The target is the UPF0235 protein F2790_03570 from Actinomycetes. The site on it has two neighbouring parts: a helical face running from Asp96 to Leu107, and a patch of strands and loop that includes Val22 to Thr25 and Asp42 to Leu45. The binder is a nanobody, numbered here straight along its chain. Every structure and outcome below was computed from models of the complex, and none was measured.

Target sequence: MPRTSLLTTNPESLGTSPASAVRITVHVHPGSKSPGVGGSYDGQLIVRVRERAVDGSATDAVTASLATAFSVTQRSVVCIRGAISRTKTFEIEGDDITLGAALAQLLQ

Starting nanobody: EVQLVESGGGLVQAGGSLRLSCAASGSTSSITFMGWYRQAPGKQRVVVASITSGGITIYSNSVKGRFTISRDNAKNTVYLQMNSLKPEDTAVYYCWLIQSSGKFYWGQGTQVTVSS

Backbone model:
Amino acid sequence: MPRTSLLTTNPESLGTSPASAVRITVHVHPGSKSPGVGGSYDGQLIVRVRERAVDGSATDAVTASLATAFSVTQRSVVCIRGAISRTKTFEIEGDDITLGAALAQLLQ
Amino acid sequence: EVQLVESGGGLVQAGGSLRLSCAASGSTSSITFMGWYRQAPGKQRVVVASITSGGITIYSNSVKGRFTISRDNAKNTVYLQMNSLKPEDTAVYYCWLIQSSGKFYWGQGTQVTVSS
């Protein structure tokens, strides 16, 4: 009888195989009248936001936009670097193939 | 910063095999994922296969059992062994990678044409 007990696994171990995290660096264009995600700059995914500064409110807006663009929950999208910078790095939890496919579409 | 060069494409008859290679050069620190996309004429670019630095592989359903991805971490090179090729596999194949920094790159592509 399989017990679906997660106590036998380390949380870090649970996140290493079929569900993984991908780091994506974004380049933020603030003050945009047409917010969205798409295009690239020097290995960075372009994200346009209405917020005029690139501070914490912009980070929240980018988080929401990435969640929508990658079809994941906002909990799955965490800014790990650059919270007050135009260049921000996010960790996005999800399946590698699915996340890669979304990235490929966003870069067309 | 990073350049990707694909090779090994060409013309092959259905049922045949090809092996693609992709070498990464430049600022190639800490690559987390490498893989292959393909784009057929008039179609969207789709993921074919990816491989992590630890060797975990993921394939699209259309190529499982026929294609094998592998990598040489020391050379920052990824390979795609394509067996039992079908006309539907005709496409430009692009190598791609993502670094641990979150930056991503892809190459210019190599043409694979499978004739009946």
């Amino acid at each position: 009888m399989p017990r679906t007990s997660l106590l036998t696994t380390n949380p870090e171990s649970l996140g290493t195989s079929p569900a993984s995290a991908v780091r994506i660096t974004v380049h933020v264009h603030p003050g945009s009248k047409s917010p969205g995600v798409g295009g690239s700059y020097d290995g960075q995914l372009i994200v346009r936001v209405r917020e005029r500064a690139v501070d914490g409110s912009a980070t929240d807006a980018v988080t929401a936009s990435l969640a929508t663009a990658f079809s994941v929950t906002q909990r799955s999208v965490v800014c790990i670097r650059g919270a007050i910078s135009r260049t921000k790095t996010f960790e996005i939890e999800g399946d590698d193939i699915t996340l890669g496919a979304a990235l490929a579409q966003l870069l067309q | 910063e990073v350049q990707l060069v694909e090779s090994g494409g060409g013309l092959v008859q259905a049922g045949g095999s090809l092996r693609l290679s992709c070498a990464a050069s430049g600022s190639t620190s800490s690559i987390t994922f490498m893989g292959w996309y393909r784009q057929a004429p008039g179609k969207q670019r789709v993921v074919v296969a990816s491989i992590t630095s630890g060797g975990i592989t993921i394939y699209s359903n259309s190529v499982k059992g026929r294609f094998t991805i592998s990598r040489d971490n020391a050379k920052n090179t990824v390979y795609l062994q394509m067996n039992s090729l079908k006309p539907e596999d005709t496409a430009v194949y692009y190598c791609w990678l993502i670094q641990s920094s979150g930056k991503f790159y892809w190459g210019q592509g190599t043409q694979v044409t499978v004739s009946s």

In the starting model, the nanobody's framework residues Tyr37, Val47 and Trp106 lay against the target helix, with Phe33 of CDR1 and Ile58 of CDR2 near its beginning. CDR3 hydrogen-bonded to the target's Thr25 and Gly43, and its Lys103 formed a salt bridge with the target's Asp42. Each round made substitutions in the template, meaning the best design so far, and was compared with it.

The first round paired I56V in CDR2 with G102D in CDR3, and the variant ranked far lower. No reliable pose emerged. Ile56 had made no consistent contact, whereas Gly102 had shared a backbone hydrogen bond with the target's Thr25. An aspartate may crowd that close approach, though the two changes were not separated.

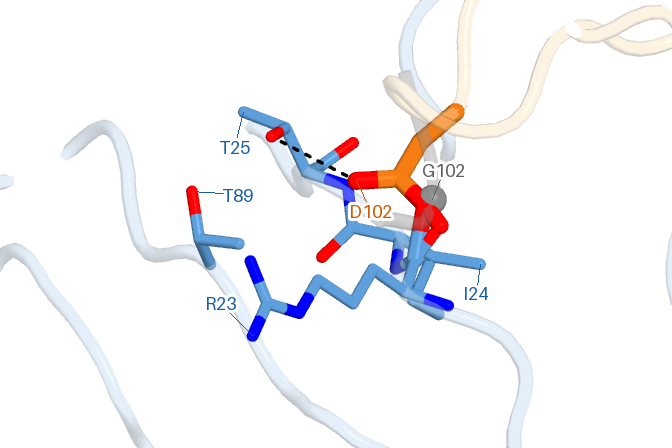
G102D, with the old residue in gray, the new one in orange and the target's Arg23, Ile24, Thr25 and Thr89 in blue. The close-ups each come from a single predicted structure, whose polar contacts are dashed; the text follows the consensus of the predictions, so the two can differ.

F33I with S50W ranked lower, and the model could not place this variant with confidence. Phe33 had rested on the target's Val22 and Asp96, while Ser50 in CDR2 only grazed its Ile97. Losing a flat ring or forcing a tryptophan into a serine's space could each have spoiled the fit.

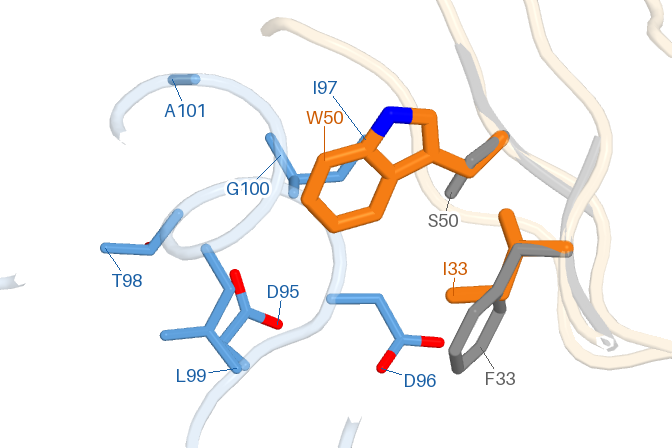
F33I and S50W laid onto the template's pose, beside target residues Asp96, Ile97, Gly100 and Ala101.

Combining F33W with F104L gave a design that ranked far lower, also without a dependable pose. Phe104 in CDR3 had nestled among the target's Ser40, Gly43, Gln44, Leu45, Leu103 and Leu107. Leucine may fill that pocket poorly, but the larger ring at position 33 could also be responsible.

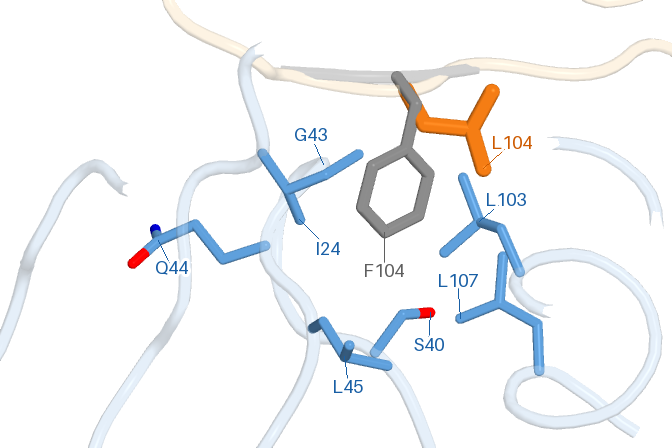
F104L laid onto the template's pose, among the target's Ser40, Gly43, Gln44, Leu45, Leu103 and Leu107.

With Y59L in CDR2 and S100W in CDR3, the design ranked about the same. Ser100 had only brushed the target's Arg23, and the tryptophan lay against that residue as well as Asn10 and Pro11. Meanwhile, position 59 lost its faint touch on the target's Ile97, and Phe33 came off the target's Asp96. The added surface brought no net gain, so the starting design remained the template.

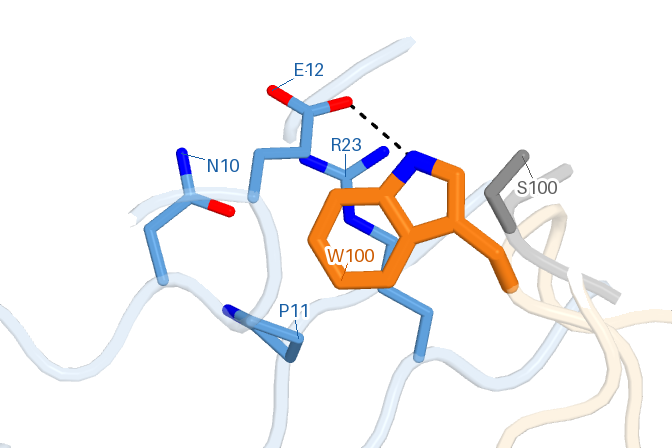
S100W beside the target's Asn10, Pro11, Glu12 and Arg23.

I58L in CDR2 and I98L in CDR3 together ranked far higher, and both were carried forward. Leu58 kept the contact with the target's Ile97 and gave up the one with Asp96. In CDR3, Ile98 had skimmed the target's Val22, Arg23, Ile24 and Leu103, whereas Leu98 settled firmly against Leu103.

The pose shifted too. The nanobody's Arg45 and Lys103 gained hydrogen bonds to the target backbone at Leu107 and Asp42, respectively, while its Phe104 left the target's Leu103 and its Tyr105 left Gly43. Leucine branches farther from the backbone than isoleucine, which may have let the hydrophobic surfaces seat better. The credit belongs to the pair.

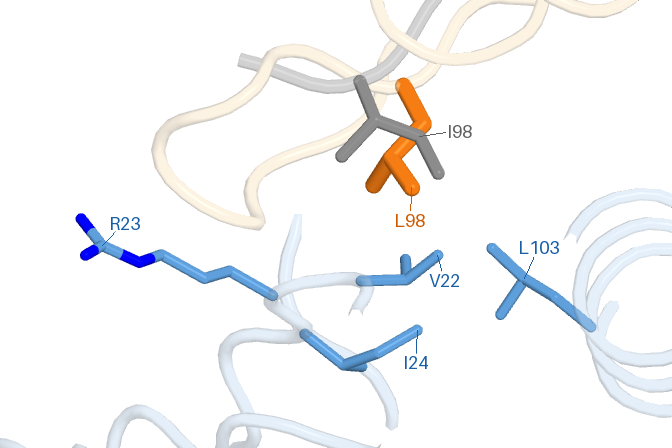
I98L next to the target's Val22, Arg23, Ile24 and Leu103.

On this new template, F104S ranked far lower and yielded no trustworthy pose. The phenyl ring had still been touching the target's Ser40, Gly43, Gln44, Leu45 and Leu107. A small, polar serine would leave most of that pocket empty, which suggests that the ring is an anchor.

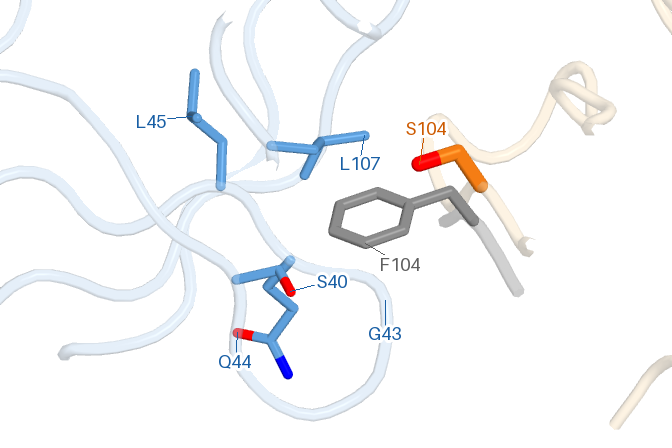
F104S with the target's Ser40, Gly43, Gln44, Leu45 and Leu107.

F104M ranked lower. The pose moved, and methionine retained only the contacts with the target's Gln44 and Leu107, losing the backbone hydrogen bond to Gly43. The nanobody's Gly102 added a hydrogen bond to the target's Thr25, but Ser101 and Lys103 each lost one, and Leu98 came away from the target's Leu103. A flexible hydrophobic chain seems only a partial substitute for a broad, rigid ring.

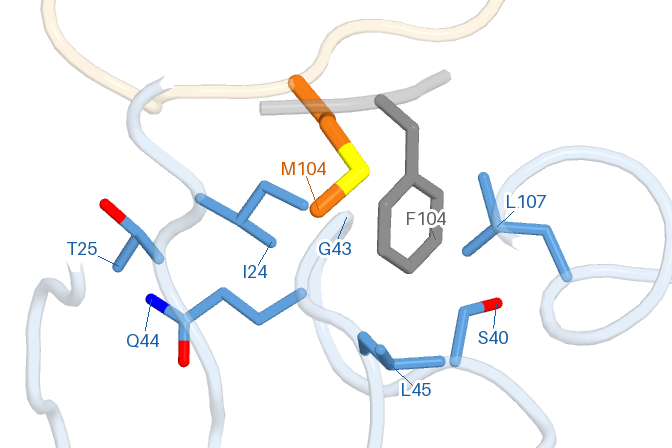
F104M among the target's Ser40, Gly43, Gln44, Leu45 and Leu107.

The substitution L98K ranked far lower, with no settled pose. Leu98 had been packed against the target's Leu103. Lysine would bring a charge to that hydrophobic contact, and burying a charge without a partner is generally costly.

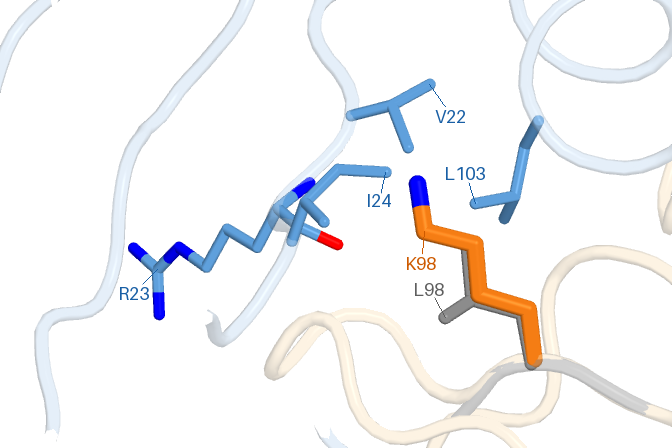
L98K laid onto the template's pose, near the target's Val22, Arg23, Ile24 and Leu103.

S30G in CDR1 ranked higher and joined the template. Neither serine nor glycine made lasting contact with the target, so the contacts do not explain the gain. Glycine allows backbone angles that other residues resist, and it may have eased the shape of the loop.

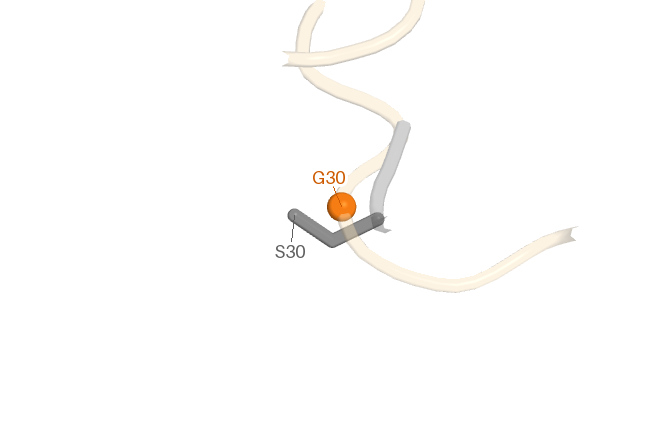
S30G, with no target residue close enough to be drawn.

Applied to the updated template, I56V and G102D ranked far lower, again with no convincing pose. By now Ile56 was leaning on the target's Ile97, so the shorter valine had a contact to lose. However, this pair had also ranked far lower when position 56 had no steady contact, which hints that the trouble lay with the aspartate beside the target's Thr25.

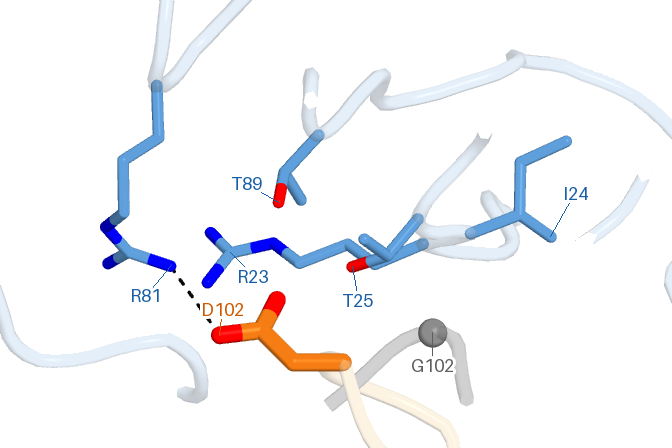
G102D near the target's Arg23, Ile24, Thr25, Arg81 and Thr89.

A round with T52R in CDR2 and S100T ranked far lower. Thr52 had touched the target's Asp96 and Ile97, and arginine gave up Ile97 while forming a salt bridge with Asp96. Thr100, like serine, hardly reached the target's Arg23. The pose shifted and picked up some hydrophobic contacts, but the nanobody's Phe33 lost the target's Gly100, and its Tyr37 lost both Gln108 and a hydrogen bond to Ala104. The salt bridge apparently did not make up for the rearrangement.

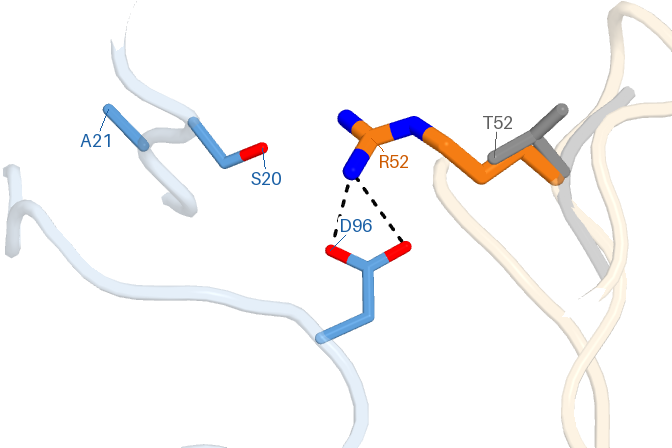
T52R near the target's Ser20, Ala21 and Asp96, with the old binder laid onto the new pose.

T52A with S100R also ranked far lower. Alanine kept only a light touch on the target's Asp96 and Ile97, and Arg100 made no more of the target's Arg23 than serine had. The framework's Val47 stopped packing on the target's Gln108. Thinner packing at the start of the helix may have contributed, but this round could not divide the blame.

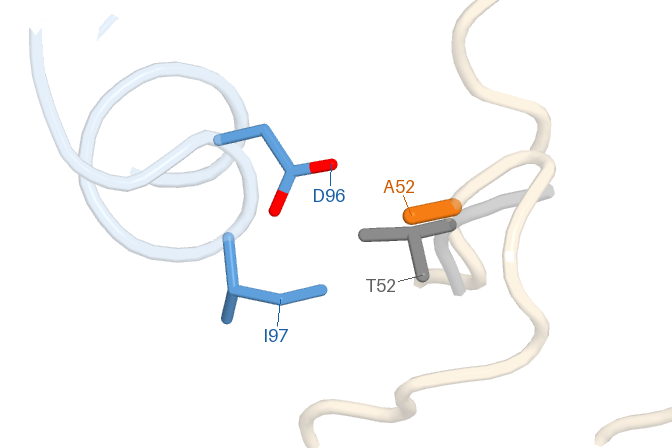
T52A beside the target's Asp96 and Ile97.

The variant carrying F33M ranked lower. Methionine kept the ring's contacts with the target's Ile97 and Gly100 and added Asp96. The nanobody's Arg45, Val47 and Ser50 each found new packing, but Tyr37 and Val47 lost their hold on the target's Gln108. Glycine leaves a flat spot on a helix, and a phenyl ring may cover it better than a flexible chain does.

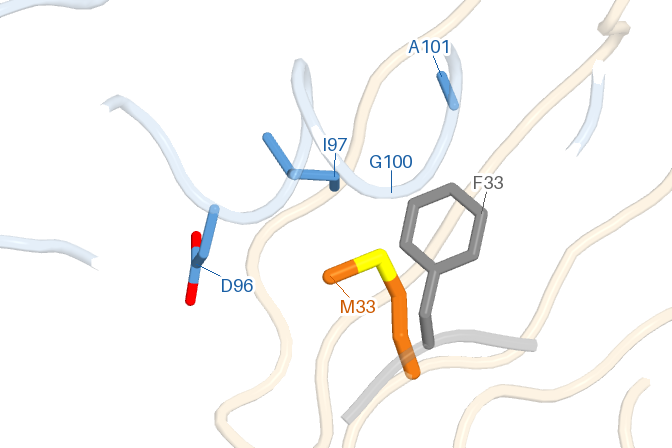
F33M against the target's Asp96, Ile97, Gly100 and Ala101.

L58I, which restored the original residue, came with L98Y, and the pair ranked far lower. Both side chains touched more of the target: Ile58 added Ala101, and Tyr98 reached Ile24 and Leu107 as well as Leu103. Yet the pose moved, breaking the hydrogen bond from the nanobody's Arg45 to the target's Leu107 and lifting Val47 off Gln108 and Thr52 off Ile97. The bulkier tyrosine may have wedged the surfaces out of register, though the reversal at position 58 could also matter.

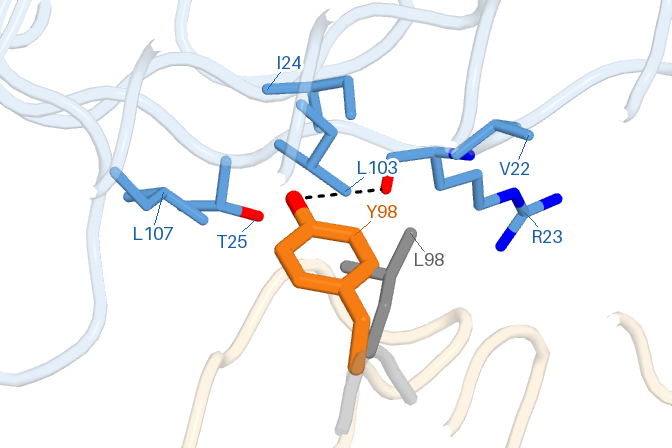
L98Y among the target's Val22, Ile24, Leu103 and Leu107.

On its own, S100R ranked far lower. The arginine scarcely met the target's Arg23, but the framework contacts changed: Tyr37 and Val47 let go of the target's Gln108, while Arg45 and Val47 made new backbone hydrogen bonds. Repulsion between the two arginines is possible, although the contacts offer no clear explanation. This substitution alone could account for the earlier drop seen with T52A.

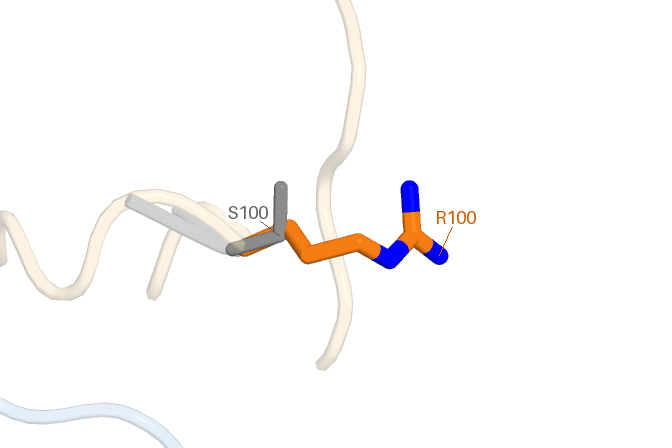
S100R, with no target residue near enough to be drawn.

G102Y together with F104Q ranked far lower, and no confident placement was found. Both original residues had paired with the target's backbone, Gly102 at Thr25 and Phe104 at Gly43. Tyrosine adds bulk at one close approach, while glutamine puts a polar group into the ring's pocket, so either could have unseated CDR3.

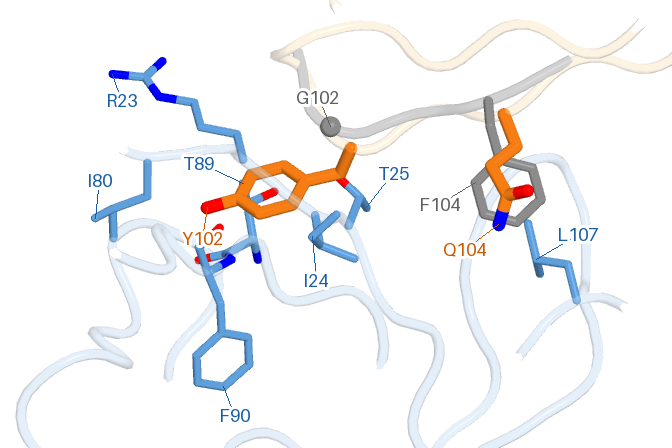
G102Y and F104Q laid onto the template's pose, near the target's Arg23, Ile24, Thr25, Thr89 and Leu107.

The best design overall carried S30G, I58L and I98L. It ranked far higher than the starting nanobody, and its interface was predicted with confidence.

Final nanobody: EVQLVESGGGLVQAGGSLRLSCAASGSTSGITFMGWYRQAPGKQRVVVASITSGGITLYSNSVKGRFTISRDNAKNTVYLQMNSLKPEDTAVYYCWLLQSSGKFYWGQGTQVTVSS

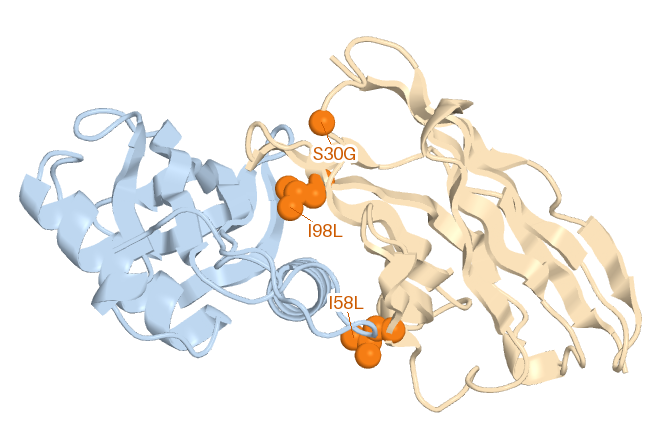
The final complex, with the target in pale blue, the nanobody in pale orange and the side chains that differ from the start as orange spheres.

For this target, the predictions favor a CDR3 anchored by phenylalanine at position 104, in the pocket formed by the target's Ser40, Gly43, Gln44, Leu45 and Leu107. They also favor leucine at 98 against the target's Leu103 and, probably, glycine at 102 for the backbone pairing with Thr25. Along the target helix, the preferred binder places Phe33 over Ile97 and Gly100, with Thr52, Ile56 and Leu58 gathered around Ile97. Its framework residues Tyr37, Arg45, Val47 and Trp106 hold the far end of the helix, and its Lys103 pairs with the target's Asp42, although these positions were never varied. Away from the interface, glycine is preferred to serine at 30.

The models argue against smaller, polar or flexible replacements for the ring at 104, methionine at 33, lysine at 98 and arginine at 100. With less certainty, because they were only tried in pairs, they also discourage tyrosine at 98, arginine at 52 and added side chains at 102. Extra contacts alone did not improve predicted binding here, and the largest gain came from two modest changes in hydrophobic shape.